Antibody Fv designs against a Fusobacterium Smr domain

A histidine, the first of two adjacent ones in a loop, marks the centre of this site on an Smr domain from Fusobacterium. Around it lie acidic strand residues, a helix rich in lysine and arginine, and a loop with aromatic side chains. The structures and outcomes here are all computed, reflecting how a model sees the interface, and none comes from an experiment.

Target: MYNEIDLHHMNFDDALKVFIRKYNLLYKQGHRKEIMVIHGYGSKFLDSKPVIRTKIRAYFLRNKECVKMRLDMNPGITYVMPLKPLPIPRKNKR

Starting design: VH: QVQLVQSGGGVVQPGRSLKLSCLASGYKLREHNMNWVKQRPGRGLEWIGRIIVEVGTKHYNQDFKDRFTISRDKSKNTLYLQMNSLRPEDTAVYYCARESHRGFIDWGQGTLVTVSS VL: DIQMTQSPSTLSASVGDRVTITCKASENIYNALSWYQQKPGKAPKLLIYGASNLQTGVPSRFSGSGSGTDFTLTISSLQPDDFATYYCGQGGSIPNTFGQGTKVEVK

The two are predicted to dock like this:
């Protein structure tokens, strides 16, 4: 029913890289159903509870043209509806 | 479908090193976090560590961090465990496991390592 | 480290029995608990994830419940294939930790 993108145990920088790659691959393959994004709610190792959850959800809100976010009761999960491919960040050294 | 085929075990003397392999088929290794788990004879399961294969980040149980190293070769679809300074208490079956948010969804068949003088 | 304590360590049961195994975490792990089955000479097999969700291909006689620190695995009507050792495991905190196991054996 849902496509899944599993980001658990990743820091935000790693999680974002992995998310964009998997999201765009699913989109290219024609997948248009909601994607279950598994990001966790934090742990002692992965920083405080809100860090990756807050940052990944803020990223979705900044990219409303590409993804439409839907919250889940499970704080470690966010759903996104794919609307368009996501831009690939450029590695720019200054 | 998904298979994890392990190799590299055996009998070694204390203080020696051994490198275990875990060959994945049915999926690309970079798609999941990969783990190693130890099980001493007649005992429970003990987590050694994981690698986030796509990016190379590793997490270790502190009990193993100084002596054991997890690595991978994405082109060979293979996970490795380098075990150094082996001790008799390292005698165990070692499992590789594919991880998702559900836990360890696929396991290798296990590799026996025996450390004895 | 989060300690996982299973109860009982050994359980004798007959085919058809309702079997209940408990797992207690030393800290709140929310629903980040999985149950595994292991038979002698075999690798563990995932049964339950997220405390209560049945893994694909696992018979519906298996169920899980609980959240926070107290969790239960139930086998509603034990079958011959269910004699095995069962482990709970948490993945919410590093290091990942497992219960010591519960052996379910023939009465």
């Amino acid at each position: 029913m849902y496509n899944e993108i599993d980001l658990h145990h990743m820091n935000f920088d790693d999680a974002l890289k992995v998310f964009i790659r998997k999201y765009n691959l699913l989109y290219k393959q024609g997948h248009r159903k909601e994607i279950m994004v598994i990001h966790g709610y934090g742990s002692k190792f992965l920083d405080s509870k809100p860090v990756i959850r807050t940052k990944i959800r803020a990223y979705f809100l900044r990219n409303k043209e590409c993804v439409k976010m839907r919250l889940d009761m499970n704080p470690g999960i966010t759903y996104v509806m794919p609307l368009k491919p996501l831009p690939i960040p450029r590695k720019n050294k200054r | 479908q998904v298979q994890l085929v392990q190799s590299g075990g055996g009998v070694v003397q204390p203080g020696r090193s051994l490198k275990l392999s875990c060959l994945a088929s049915g999926y690309k290794l970079r798609e999941h976090n990969m783990n190693w788990v130890k099980q001493r004879p007649g005992r429970g399961l003990e987590w050694i560590g994981r690698i986030i294969v796509e990016v190379g980040t590793k997490h270790y149980n502190q009990d193993f961090k100084d002596r054991f190293t997890i690595s991978r070769d994405k082109s060979k679809n293979t996970l490795y465990l380098q075990m150094n300074s082996l001790r008799p208490e390292d005698t165990a079956v070692y499992y590789c496991a594919r991880e998702s948010h559900r836990g360890f969804i696929d396991w290798g068949q296990g590799t026996l390592v025996t450390v004895s003088s | 480290d989060i300690q996982m304590t299973q109860s009982p360590s050994t359980l004798s049961a007959s085919v058809g029995d309702r079997v209940t195994i408990t797992c207690k975490a030393s800290e709140n792990i929310y629903n980040a608990l999985s149950w595994y089955q292991q038979k002698p000479g075999k690798a563990p097999k995932l049964l339950i994830y997220g405390a209560s969700n049945l893994q694909t291909g696992v018979p519906s006689r298996f169920s899980g419940s609980g959240s926070g620190t107290d969790f239960t695995l139930t086998i509603s009507s034990l079958q011959p294939d269910d004699f095995a050792t069962y482990y709970c495991g948490q993945g919410g905190s590093i290091p990942n930790t497992f219960g010591q196991g519960t052996k379910v054996e023939v009465k």

Numbering is sequential along each chain. Binder residues are marked VH or VL, and unmarked residues are the target's. Each variant is built on and compared with the template, the best design so far.

At the start, VH CDR-H3 meets the central His8, its neighbour His9 and the strand residues Asp6 and Ile38. VH CDR-H1 and CDR-H2 reach the helix from Asp14 to Lys22, while VL touches Tyr41, Lys44 and Phe45.

1. VH Arg102 to Lys leaves the modelled interaction about as strong as before. Neither side chain makes a steady target contact from this CDR-H3 position, and the positive charge is conserved. VL Ile94 loses its packing against Phae45 at no evident cost. The template stays.

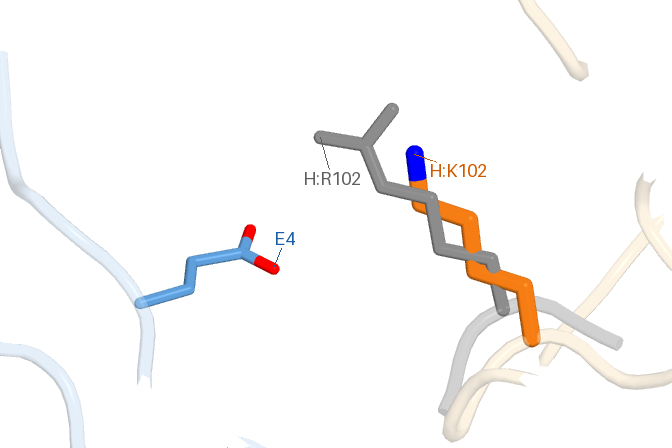
VH Arg102 to Lys near target Glu4, with the old side chain in gray, the new one in orange and target residues in blue. Here and below, any dashes link polar atoms that lie close in one sampled model; the description keeps to bonds found in a majority of the models.

2. VH Ile52 to Met, VH Ser100 to Lys, VH Arg102 to Lys and VL Tyr30 to Ser are together predicted to destabilize the complex. In the template, VH Ile52 rests against Met10, the VH Ser100 backbone hydrogen-bonds to His8, and VL Tyr30 lies against Tyr41. The variant has no reliable placement and is dropped. VH Lys102 is tolerated alone, so suspicion falls on the other swaps.

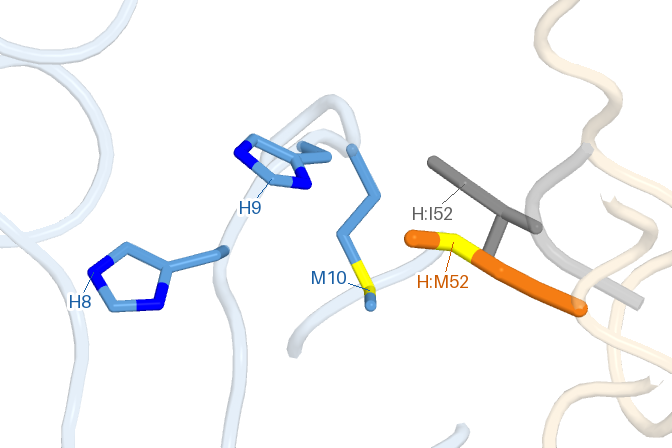
VH Ile52 to Met with His8, His9 and Met10.

3. With VH Glu54 to Arg, the modelled interaction gets weaker. The CDR-H2 glutamate packs against Val18 and forms a salt bridge with Arg21. Arginine would put a positive charge opposite another, a likely reason the model can no longer place the binder with confidence. The glutamate stays.

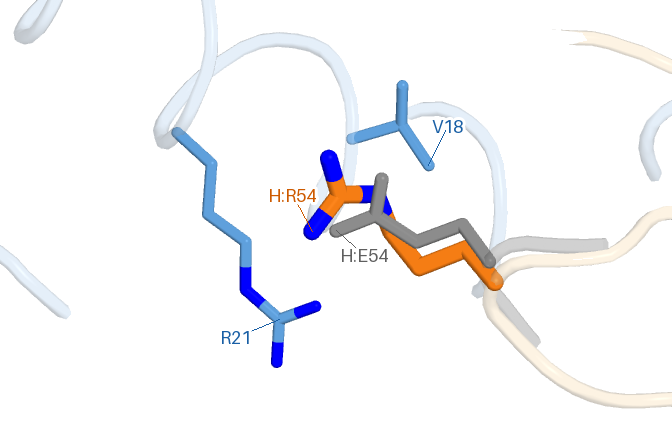
VH Glu54 to Arg, overlaid on the template's pose, with Val18 and Arg21.

4. VH Arg102 to Glu is predicted to destabilize the complex. The arginine has no steady contact to lose, yet the variant's pose is uncertain, and it is set aside. Since lysine is tolerated, longer-range charge may matter, perhaps through repulsion from the acidic Glu4 nearby.

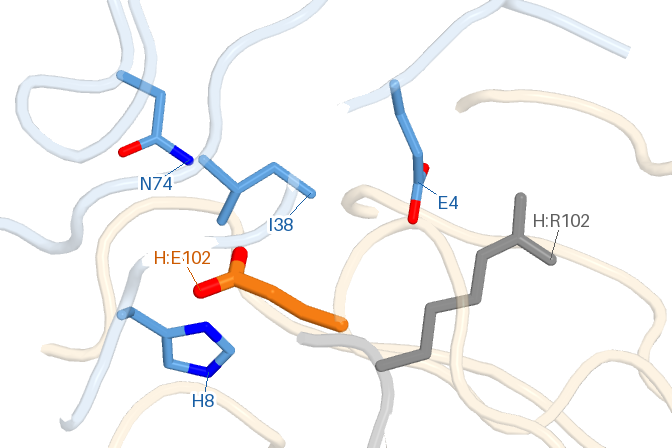
VH Arg102 to Glu with Glu4, His8 and Ile38.

5. Combining VH Glu99 to Tyr with VH Arg102 to Asp makes the modelled interaction weaker. VH Glu99 hydrogen-bonds to both His8 and His9, an arrangement a bulky phenol is unlikely to reproduce, and VH position 102 again turns acidic. Either could explain the lack of a dependable pose, and neither is kept.

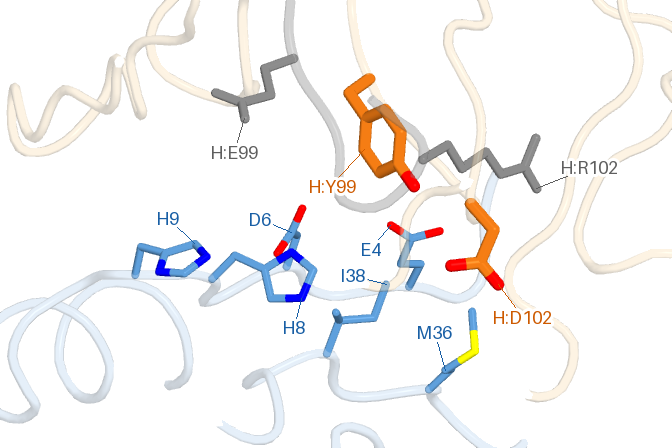
VH Glu99 to Tyr and VH Arg102 to Asp with Glu4, Asp6, His8 and His9.

6. VH Ser100 to Leu and VH Arg102 to Asn are predicted to destabilize the complex. VH Ser100 bonds to His8 through its backbone, which a larger side chain might displace, while asparagine removes a positive charge. The model settles on no clear arrangement, and the template is unchanged.

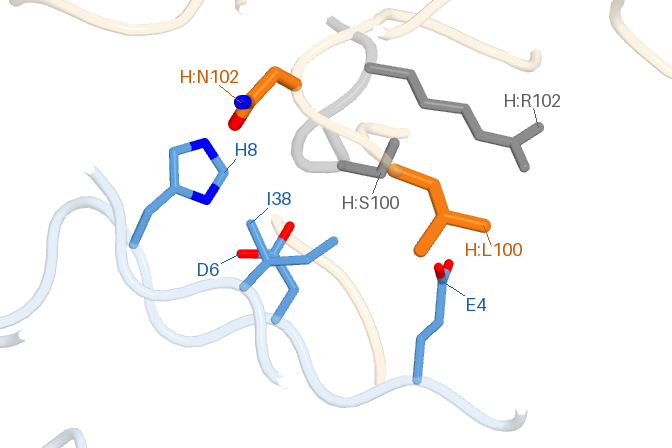
VH Ser100 to Leu and VH Arg102 to Asn with Glu4, Asp6 and His8.

7. The modelled interaction gets weaker with VH Glu31 to Gln, VH Ser100 to Gly and VL Tyr30 to Phe. The original residues provide backbone hydrogen bonds to Lys22 and His8 and ring packing against Tyr41, respectively. All could in principle survive, so these contacts do not explain why the pose becomes unreliable. The swaps are discarded.

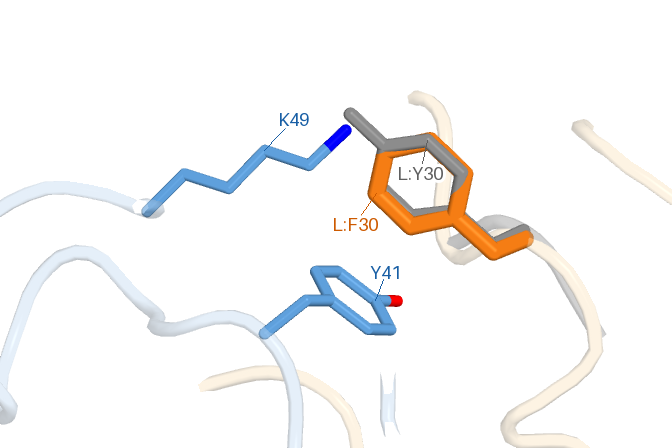
VL Tyr30 to Phe, overlaid on the template's pose, with Tyr41 and Lys49.

8. VH Val55 to Ala, paired with VL Tyr30 to Asn, is predicted to destabilize the complex. The valine packs against Asp14 and the tyrosine against Tyr41. Shrinking both plausibly removes packing from separate parts of the site, though the variant's placement is too uncertain to tell. The template stands.

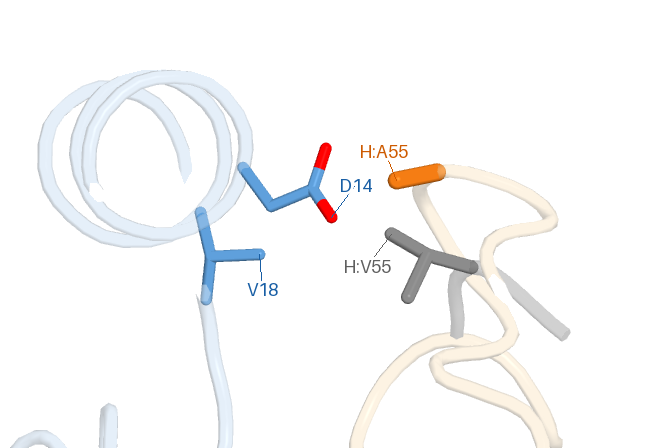
VH Val55 to Ala with Asp14 and Val18.

9. VH Glu54 to Tyr, VH Glu99 to Gly, VH Ser100 to Glu and VL Ile29 to Leu give a weaker modelled interaction. The set removes the carboxylates that pair with Arg21 and with the histidines, and adds one beside His8. VL Ile29 has no steady contact. No convincing pose emerges to separate the effects, and nothing is carried forward.

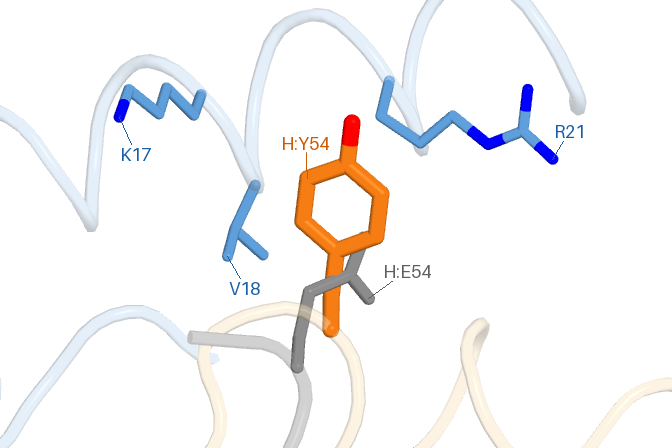
VH Glu54 to Tyr with Lys17, Val18 and Arg21.

10. VH His101 to Tyr together with VL Gly91 to Tyr is predicted to destabilize the complex. VH His101 touches Ile38 and bonds to Asp6 through its backbone, while the VL Gly91 backbone bonds to His9. A ring in place of glycine may crowd that close approach, but the pose is unresolved and neither swap is tested alone. The pair is rejected.

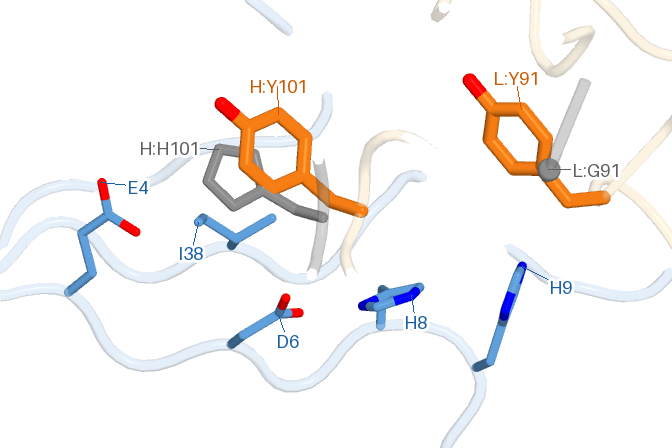
VH His101 to Tyr and VL Gly91 to Tyr with Asp6, His8, His9 and Ile38.

11. With VH Glu31 to Asp, the modelled interaction gets much stronger. This CDR-H1 residue keeps its backbone hydrogen bond to Lys22 and now also packs against it, while VL Gly91 loses its bond to His9. The shorter acid may sit more snugly against the basic helix, although so small a contact change hardly explains the size of the gain. This variant becomes the template.

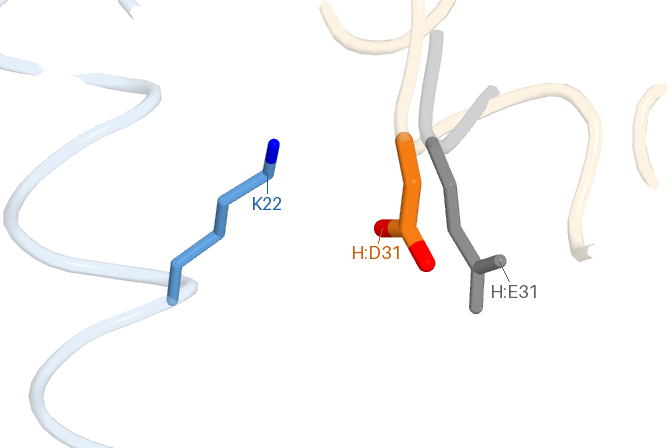
VH Glu31 to Asp with Lys22.

12. VH His101 to Tyr with VL Gly92 to Arg is predicted to stabilize the complex. The tyrosine retains the backbone bond to Asp6 and the packing on His8 and Ile38, and trades the histidine's additional hydrogen bond to Asp6 for packing. VL Arg92 reaches the backbone of Gly42 with a hydrogen bond, where glycine had no steady contact. Both are kept and share the credit. The result also hints that VL Tyr91 is the liability in variant 10.

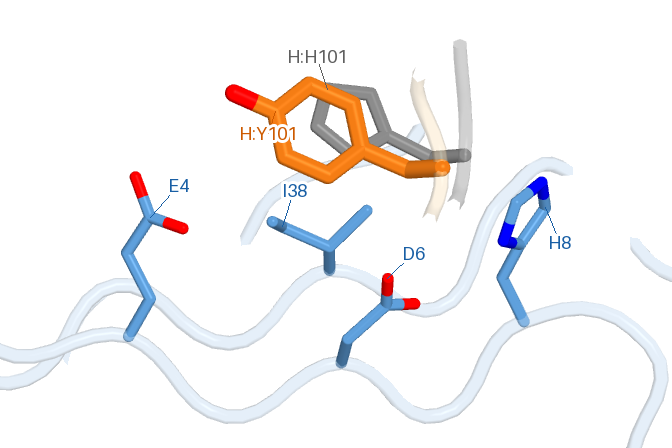
VH His101 to Tyr with Asp6, His8 and Ile38.

13. VH Met34 to Ile, VH Ile52 to Ser, VH Val55 to Ala and VL Ser93 to Gly make the modelled interaction much weaker. In this template VH Ile52 covers Met10 and VH Val55 lies against Asp14 and Lys17, while the other two positions lack steady contacts. Trimming both branched CDR-H2 side chains may leave that surface poorly filled. The variant cannot be placed reliably and is dropped.

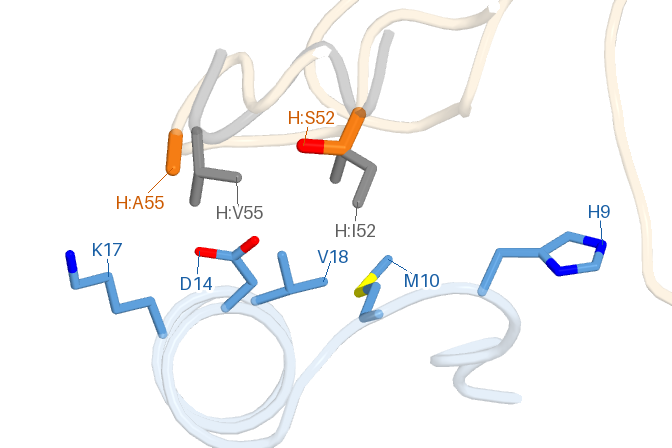
VH Ile52 to Ser and VH Val55 to Ala, overlaid on the template's pose, with Met10, Asp14 and Lys17.

14. VL Tyr30 to Asn and VL Asn96 to Thr are predicted to destabilize the complex. VL Tyr30 no longer touches Tyr41 steadily in this template, and neither position holds a lasting contact before or after the swaps. The contacts therefore offer no explanation. The template stays.

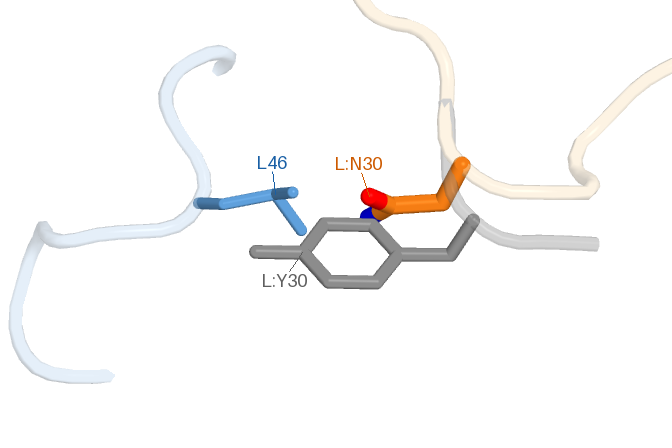
VL Tyr30 to Asn near Leu46.

15. A much weaker modelled interaction follows VH Asn33 to Ser, VH Val55 to Ile, VH Ser100 to Ala and VL Ser93 to Tyr. VH Asn33 bonds to the His8 backbone, VH Val55 packs against Asp14 and Lys17, VH Ser100 only grazes Asp6 and His8, and VL Ser93 has no steady partner. Added bulk may crowd the interface, but without a trustworthy pose no swap can be singled out. None is kept.

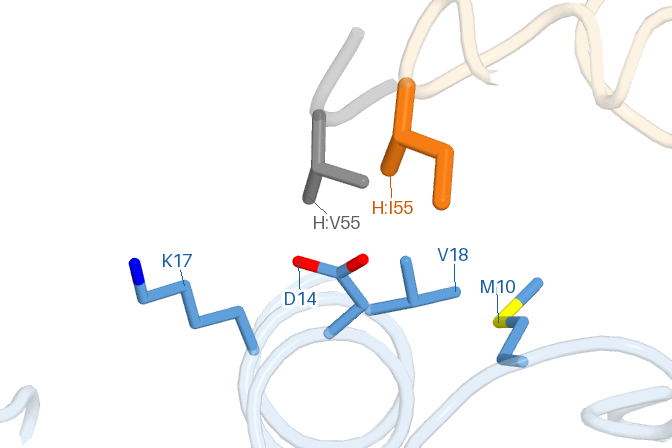
VH Val55 to Ile with Met10, Asp14, Lys17 and Val18.

16. VH Asp31 to Trp, VH Arg102 to Lys, VL Asn53 to Thr and VL Asn96 to Thr are predicted to stabilize the complex. The aspartate's salt bridge with Arg21, present in this template, is lost. The tryptophan keeps the backbone bond to Lys22 and spreads over Tyr2, Lys22, Leu25 and Leu26, as suits a large nonpolar ring. The other three positions make no steady contacts. Elsewhere, VH Arg30 leaves the like-charged Arg21 and bonds to Lys22 through its backbone, VH Arg50 and VH Glu54 gain hydrogen bonds to His9 and Arg21, and VH Asn33 loses its bond to His8. The tryptophan is a plausible but unproven driver, and all four swaps enter the template.

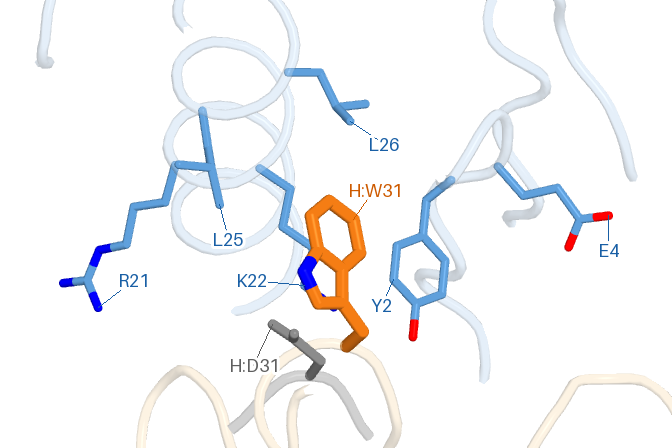
VH Asp31 to Trp with Tyr2, Arg21, Lys22, Leu25 and Leu26.

17. With VH Leu29 to Phe, VH Asn33 to Pro and VL Tyr30 to Arg, the modelled interaction gets stronger. VL Arg30 packs against Tyr41, possibly helped by the attraction between a cation and an aromatic ring. Neither new VH residue has a steady contact, and VH Asn33 was only brushing His8 and Met10, so they may act by reshaping CDR-H1. Consistent with that, VH Trp31 moves off Tyr2 onto Val18 and Arg21, and both it and VH Arg30 lose their backbone bonds to Lys22. All three swaps are carried forward.

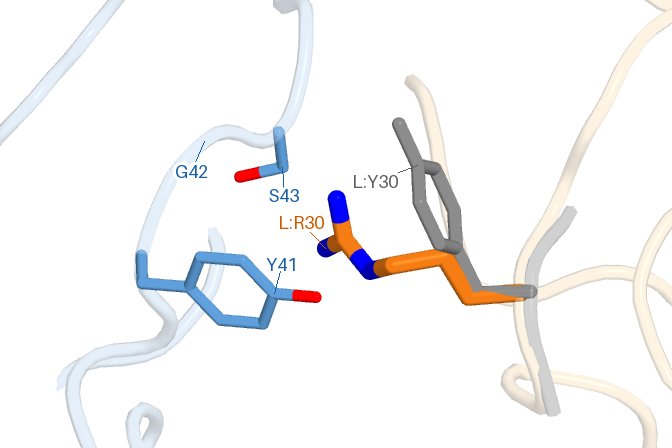
VL Tyr30 to Arg with Tyr41, Gly42 and Ser43.

18. VH Arg30 to Tyr, VH Trp31 to Val, VH Tyr101 to Phe and VL Arg30 to Leu are predicted to destabilize the complex greatly. VH Val31 touches only Lys22, where tryptophan also covers Val18, Arg21 and Leu25. VH Phe101 keeps Asp6 and Ile38 but loses His8, and VL Leu30 does not reach Tyr41. New packing of VH Tyr30 on Arg21 and VH Lys28 on Leu25 apparently fails to compensate, and VH Lys74 comes close to the like-charged Arg21. The template stays.

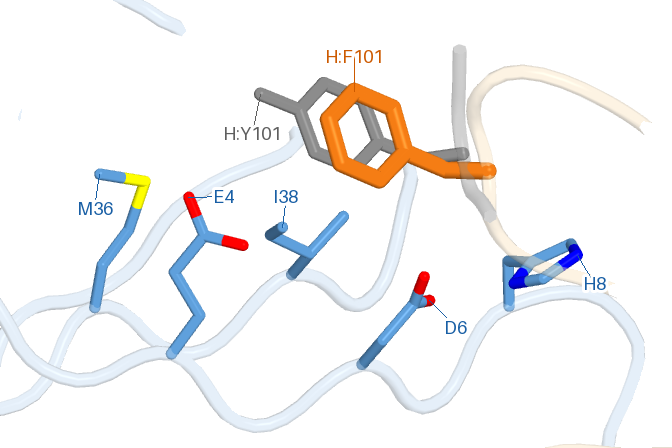
VH Tyr101 to Phe with Asp6, His8 and Ile38.

Variant 17 is the best design overall, with a confidently modelled interface and a predicted interaction much stronger than at the start. It carries VH Phe29, Trp31, Pro33, Tyr101 and Lys102, along with VL Arg30, Thr53, Arg92 and Thr96.

Final design: VH: QVQLVQSGGGVVQPGRSLKLSCLASGYKFRWHPMNWVKQRPGRGLEWIGRIIVEVGTKHYNQDFKDRFTISRDKSKNTLYLQMNSLRPEDTAVYYCARESYKGFIDWGQGTLVTVSS VL: DIQMTQSPSTLSASVGDRVTITCKASENIRNALSWYQQKPGKAPKLLIYGASTLQTGVPSRFSGSGSGTDFTLTISSLQPDDFATYYCGQGRSIPTTFGQGTKVEVK

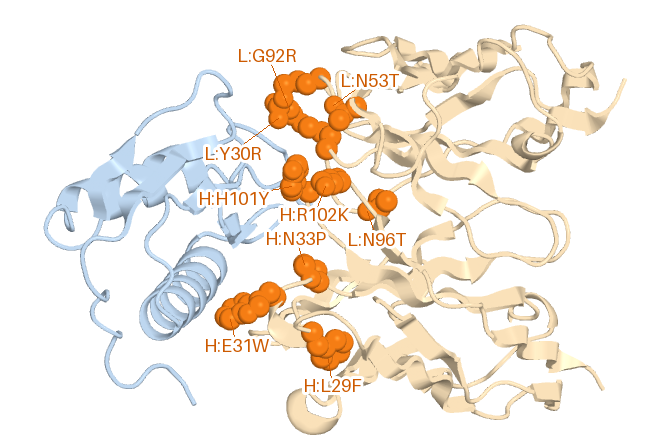
The whole final complex, with the target in pale blue, the binder in pale orange and side chains that differ from the start as orange spheres.

At the centre of this site, the predictions favor an acid at VH 99 that hydrogen-bonds to His8, a serine at VH 100, and a tyrosine at VH 101 lying across Asp6, His8 and Ile38. VH Arg50 and the VL Gly91 backbone hold His9. Along the helix, they favor an acid at VH 54 facing Arg21, branched nonpolar residues at VH 52 and VH 55 against Met10, Asp14 and Lys17, and a tryptophan at VH 31 spanning Val18 to Leu25. On the other loop, they favor arginines at VL 30 and VL 92 reaching Tyr41 and Gly42, with VL Glu27 paired to Lys44.

The predictions argue most directly against a positive charge at VH 54 and an acid at VH 102. Bulk at VL 91 and smaller side chains at VH 52 or VH 55 also look unfavorable, though that evidence, like the support for most retained swaps, comes from variants with several changes at once.